Target: DUF559 domain-containing protein from Pseudomonadota

Target sequence (possibly a single domain): MLWRSLRGAGLAGLKFRRQVPIGDYVVDFLCVEQMLVVELDGAPHDDPTRKQHDARRDAELHERGYRVLRFPNDLVIGGGDIVLERIRAAIGEK

Starting nanobody, numbered sequentially: EVQLVESGGGVVQPGGSLRLSCAASGFTVSNYIMSWVRQAPGKGPEWVSAISVIKGKGYYADSVKGRFTISRDNSKNTLYLQMNSLRPEDTALYYCAKDSVGHYYFYSGISSQGTLVTVSS

This is the structural model for those sequences.
Amino acid sequence: MLWRSLRGAGLAGLKFRRQVPIGDYVVDFLCVEQMLVVELDGAPHDDPTRKQHDARRDAELHERGYRVLRFPNDLVIGGGDIVLERIRAAIGEK
Amino acid sequence: EVQLVESGGGVVQPGGSLRLSCAASGFTVSNYIMSWVRQAPGKGPEWVSAISVIKGKGYYADSVKGRFTISRDNSKNTLYLQMNSLRPEDTALYYCAKDSVGHYYFYSGISSQGTLVTVSS
């Protein structure tokens, strides 16, 4: 899965940690050096309350200085290389 | 200025086909991960498909895999979505997006229109 690609500084020498608490939230992956949070979405939901909560969570992380990338699980399972391509591009952003 | 203009939507019967187009200006499509996102009535945005920069390889949500094909024509700076075997569940407003395979609000493409696809008998 994605963790196999991220562990041990496997992506561009960057160190990721898994299941990291930040405030009241636990994020799936964090690269501290880049202040970069990576989240994996579960299956799509029809529940708008959960969608609003996720958007609020991401905005609050952003206000604390984190950049948040959220990927659909379908994408991660079926094509991890495009996820790594996007994470690498985010490292070059301001 | 970056602009994305979607077209090709319409009303179609279940099992039908449509081809969506996304004409881009202000940037070169092949230099960025490009994606299709859809929003059904009463639901949040749902990622549909993405195309990688390096290999131009298409990626798909499970709900559309085997039925939809993403592609790009670099000479026309245009992204496409070929949609086959359409189902009523595919009814949505479809957007193309620049750099959007990750988090939705890092989405940097500008499109307020989208193109409406309605699949009903």

All structures and binding outcomes here were predicted computationally, and none was measured in an experiment.

## Variant 1: F106M

F106, in the binder's CDR3 loop, rested against target R67 and V68. With methionine there, predicted binding was essentially unchanged, and the starting design remained the parent. M106 only grazed V68, suggesting that the ring contributed little in this pose.

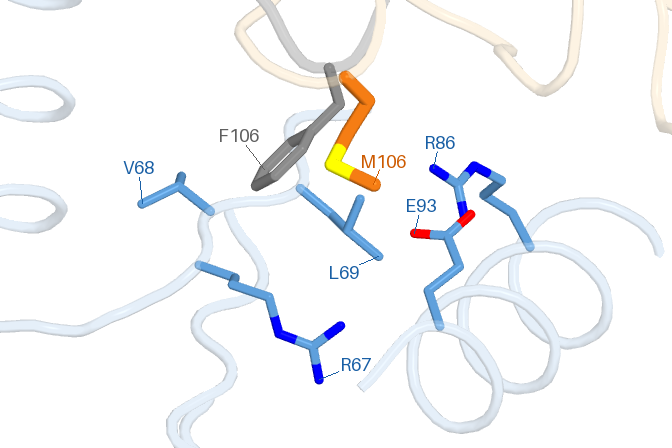
F106M, with the old side chain in gray, the new one in orange and target residues, including R67 and V68, in blue. Dashes in these pictures mark polar contacts in a single prediction; only those that persist from model to model count as bonds in the text.

## Variant 2: Y105R

CDR3 residue Y105 lay against target D58. The arginine variant outperformed the parent in silico and replaced it. R105 formed a salt bridge with target D41 and contacted target R70 despite their like charges. The pose shifted, pairing binder K55 with target D81 and giving binder H103 a backbone hydrogen bond to target R86. The new charge pairs probably favored this arrangement.

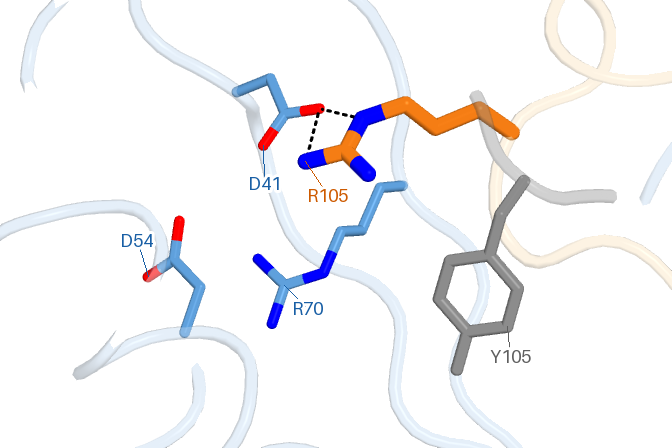
Y105R beside target D41, D54 and R70, with the old binder laid onto the new pose.

## Variant 3: I33N+S100Y

I33 in CDR1 contacted target I82 and R86, while S100 in CDR3 just brushed R86. Predicted binding was far weaker. N33 retained only I82, Y100 met target L75, and the pose moved, breaking binder R105's salt bridge. A polar amide may suit I82 poorly, or tyrosine may have displaced the loop; the two effects were not separated.

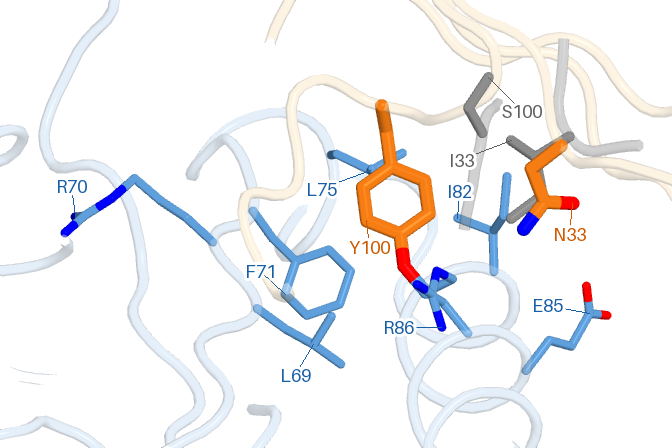
I33N+S100Y with target L75, I82 and R86.

## Variant 4: V101G+G102T

In CDR3, V101 touched target E93 and made a backbone hydrogen bond to target R86, while G102 made one to E93. The variant was level with the parent in silico and was not kept. Both new residues merely skimmed R86, but binder Y104 gained contact with target R70, perhaps offsetting the lost bonds.

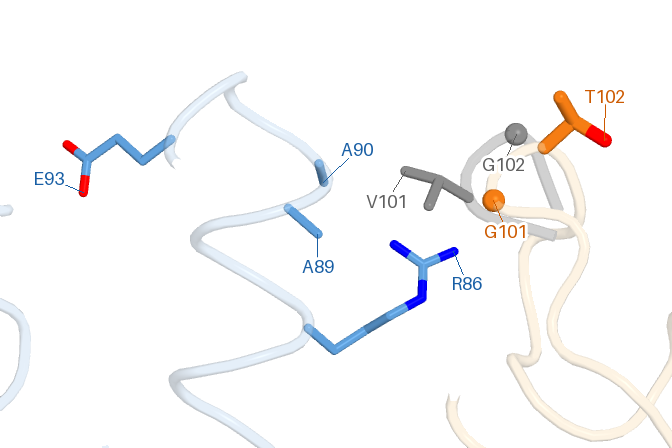
V101G+G102T near target R86 and E93.

## Variant 5: I54L+G102A

I54 in CDR2 leaned on target E85 and made a backbone hydrogen bond to it, as G102 did to target E93. Predicted binding hardly moved, so the parent stayed. L54 preserved the E85 bond, whereas A102 had no stable contact, again suggesting that the E93 bond was dispensable.

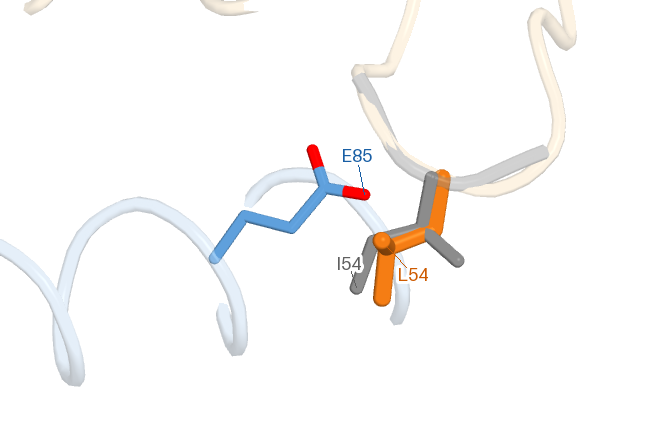
I54L next to target E85.

## Variant 6: A50E

A50, at the start of CDR2, lightly touched target I82. This variant was expected to be a far weaker binder. It had no reliable pose, so contacts cannot explain the result, though a longer, charged side chain would plausibly fit badly beside hydrophobic target L75 and I82.

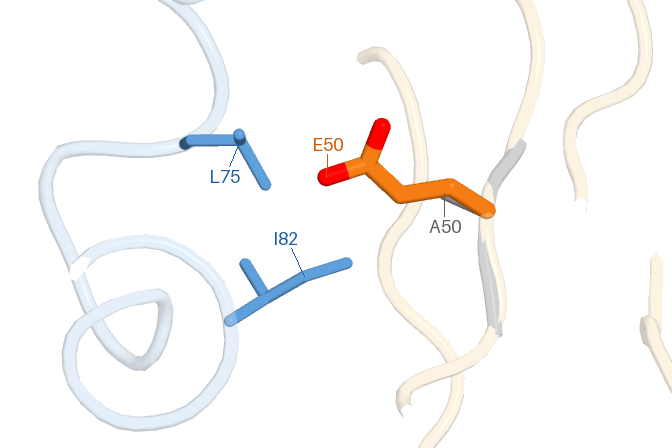
A50E laid onto the parent's pose, with target L75 and I82.

## Variant 7: D99W

D99, early in CDR3, lay against target R86 in a salt bridge. Tryptophan weakened predicted binding. W99 reached target F71, L75 and R86, but binder F106 lost F71 and L75. The indole apparently sacrificed a charge pair only to compete for a surface that was already covered.

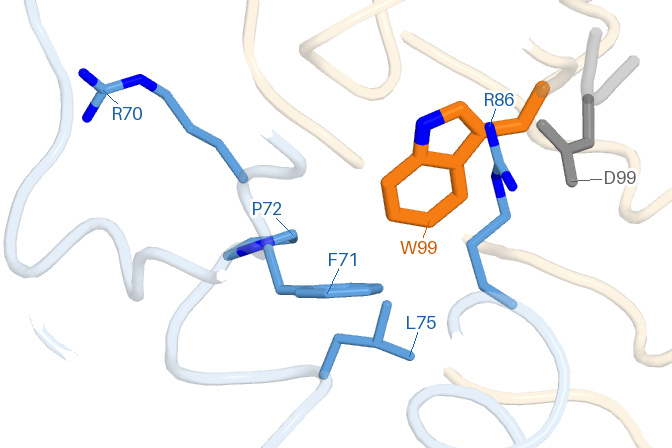
D99W among target F71, L75 and R86.

## Variant 8: V101P+Y104T

V101 contacted target R86 and E93. Y104, also in CDR3, touched target D58 and V68 and shared a backbone-to-backbone hydrogen bond with target R70. Predicted binding was stronger, and both mutations were carried forward. P101 kept the backbone bond to R86, and T104 kept that to R70 while settling along target V68, L69 and R70. Threonine suits strand-like pairing and proline may stiffen the loop, but neither was tested alone.

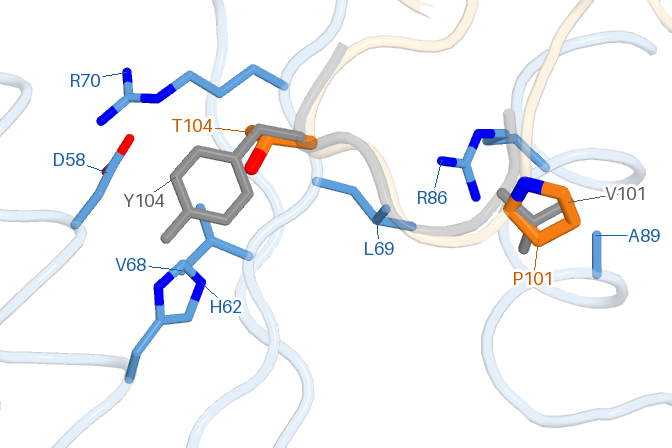
V101P+Y104T with target V68, L69, R70 and R86.

## Variant 9: F106Y

By now, binder F106 nestled among target F71, P72, L75, I82 and R86. The tyrosine variant underperformed in silico. Y106 touched the same residues, but binder P101 lost its backbone bond to R86. The added hydroxyl may have been hard to accommodate in this largely nonpolar site.

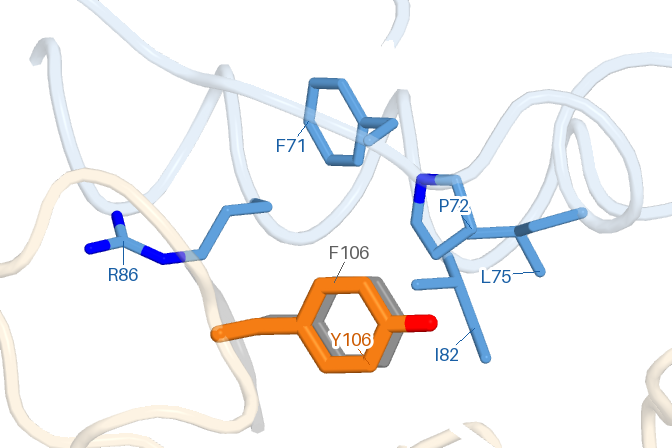
F106Y among target F71, P72, L75, I82 and R86.

## Variant 10: Y107N

Y107, late in CDR3, hydrogen-bonded to target D41 and lay against target P72. Predicted binding became far weaker. N107 found no lasting partner, and binder framework residues W47 and Y59 lost target P72 and L75, respectively. Asparagine was probably too short and polar to replace a ring against proline.

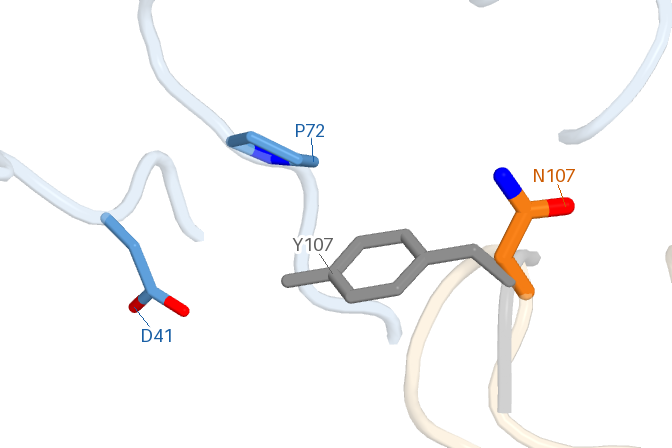
Y107N beside target D41 and P72.

## Variant 11: F106A

The parent's F106 ring covered the hydrophobic patch around target F71, P72 and L75. Cutting it back to alanine gave what was expected to be a much weaker binder. A106 made a backbone bond with target R70 but kept only F71 from the patch, so lost nonpolar contact was the likely cost.

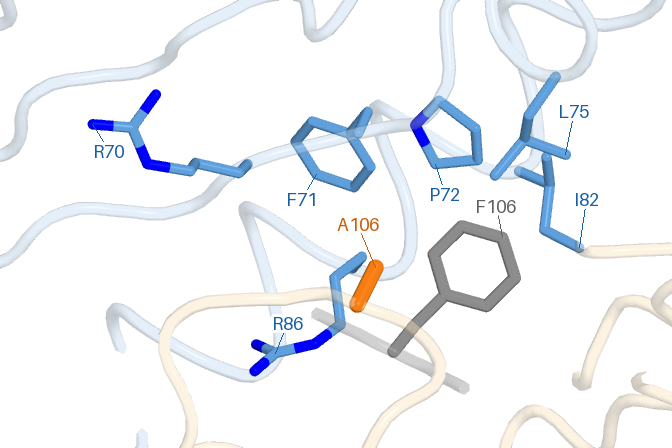
F106A with target R70, F71, P72 and L75.

## Variant 12: T104W

Binder T104 ran along the target strand from V68 to R70. With tryptophan, the design underperformed the parent in silico. W104 held the R70 backbone bond but otherwise touched only V68, and binder Y59 and P101 lost hydrogen bonds. A compact side chain seemed to fit this strand better.

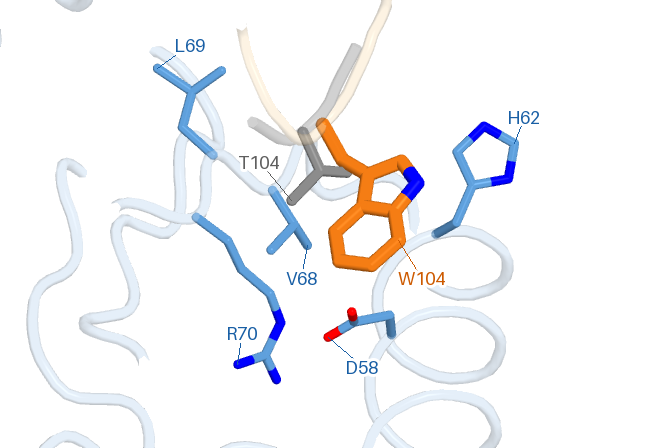
T104W alongside target V68, L69 and R70.

## Variant 13: H103Y

H103 in CDR3 met target R86 through a backbone hydrogen bond. Predicted binding was comparable, and the parent was retained. Y103 made the same bond, although binder P101 lost its own, suggesting that the choice of ring mattered little here.

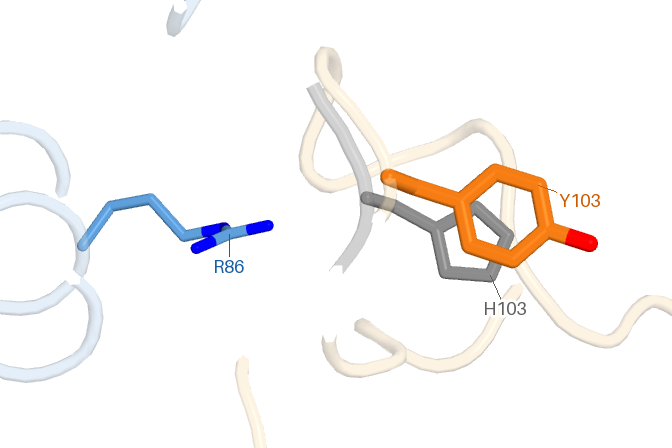
H103Y near target R86.

## Variant 14: V53G

V53 in CDR2 rested on target E85 and made a backbone hydrogen bond to it. The glycine variant was expected to be a stronger binder and became the parent. G53 kept the bond and binder I33 gained contact with E85, while binder Y59 lost target G78 and D81. Removing the side chain may have let the loops settle, though these contacts do not clearly explain the gain.

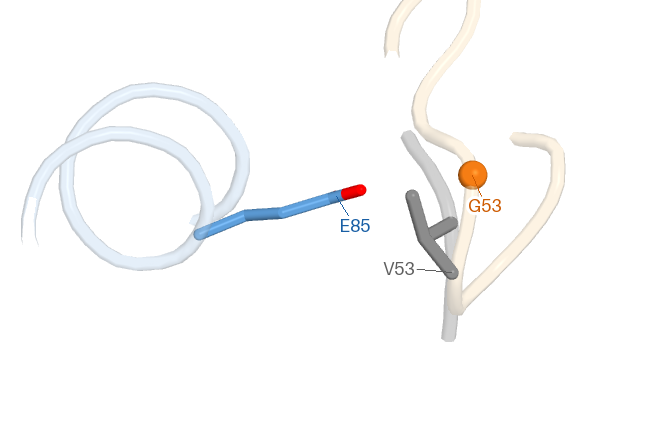
V53G next to target E85.

## Variant 15: T104W+F106Y

Binder T104 lined the target strand, and F106 contacted target F71, P72, L75 and R86. The double mutation underperformed by a wide margin in silico. W104 took over the hydrophobic patch, Y106 moved to target D41 and P72, and binder G53 and I54 lost their bonds to target E85. Each mutation had weakened predicted binding in the previous parent; together they appeared to rearrange CDR3 at CDR2's expense.

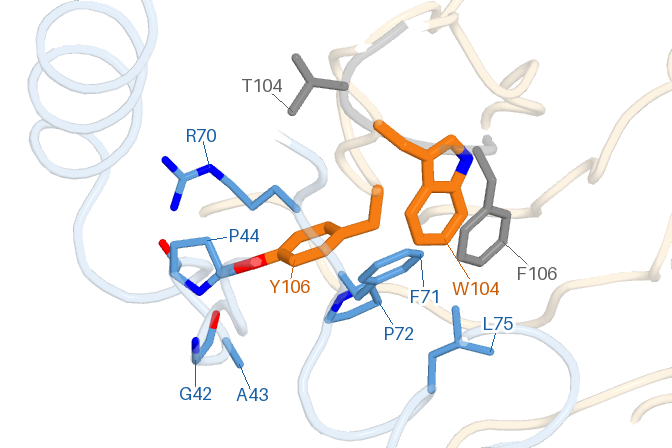
T104W+F106Y with target R70, F71, P72 and L75.

## Variant 16: R105H

Binder R105 formed a salt bridge with target D41 while lying against target R70. Histidine left predicted binding about the same and was not adopted. H105 hydrogen-bonded to D41 and still touched R70. Reduced repulsion from R70 may have balanced the lost salt bridge.

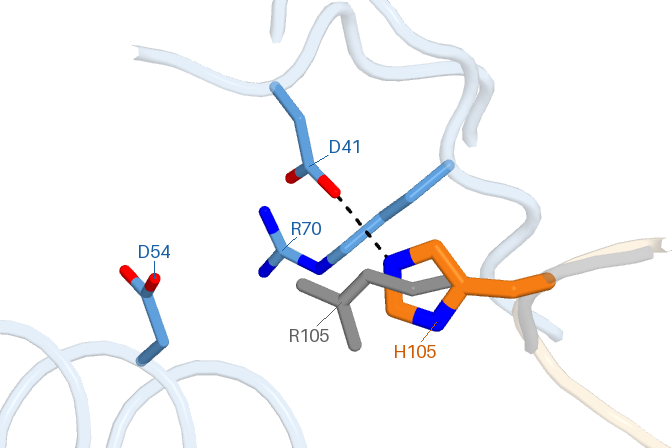
R105H beside target D41, D54 and R70.

## Variant 17: K55R+Y107N

K55 in CDR2 formed a salt bridge with target D81, and Y107 sat against target P72. Predicted binding was much weaker. R55 scarcely reached D81, N107 again lacked a stable contact, and binder T104 loosened from the target strand. Y107N had been very costly alone and could account for the drop, leaving the effect of K55R uncertain.

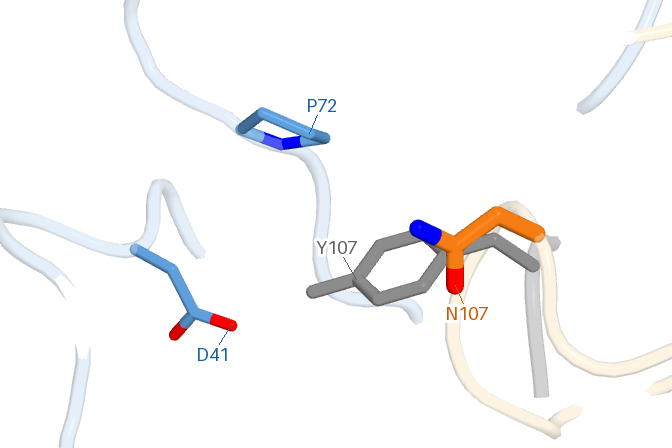
Y107N with target D41 and P72.

## What the predictions favor

The best design, variant 14, carried V53G+V101P+Y104T+Y105R. It far outperformed the starting nanobody in silico, and its interface was predicted with moderate confidence.

Final sequence: EVQLVESGGGVVQPGGSLRLSCAASGFTVSNYIMSWVRQAPGKGPEWVSAISGIKGKGYYADSVKGRFTISRDNSKNTLYLQMNSLRPEDTALYYCAKDSPGHTRFYSGISSQGTLVTVSS

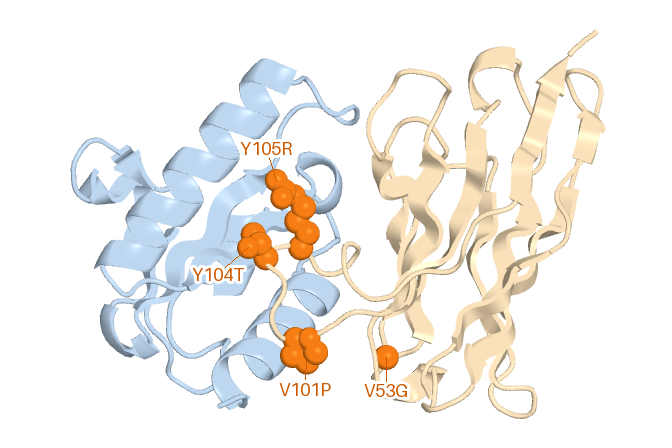
The final complex, with the target in pale blue, the binder in pale orange and side chains that differ from the start as orange spheres.

The predictions favored nonpolar cover for target F71, P72, L75 and I82. In the final pose this meant phenylalanine at binder position 106 and tyrosine at 107, supported by I33, W47 and Y59. A compact threonine at 104, introduced with P101, suited backbone pairing with target R70.

Around that core, they favored complementary polar groups: arginine or histidine at 105 for target D41, and aspartate at 99 for target R86. Binder K55 paired with target D81, and positions 53 and 54 held target E85 through backbone bonds, with glycine preferred to valine at 53.

The changes to avoid, by these predictions, were glutamate at binder position 50, tryptophan at 99 or 104, removing or hydroxylating the ring at 106, asparagine at 107, and the I33N+S100Y combination.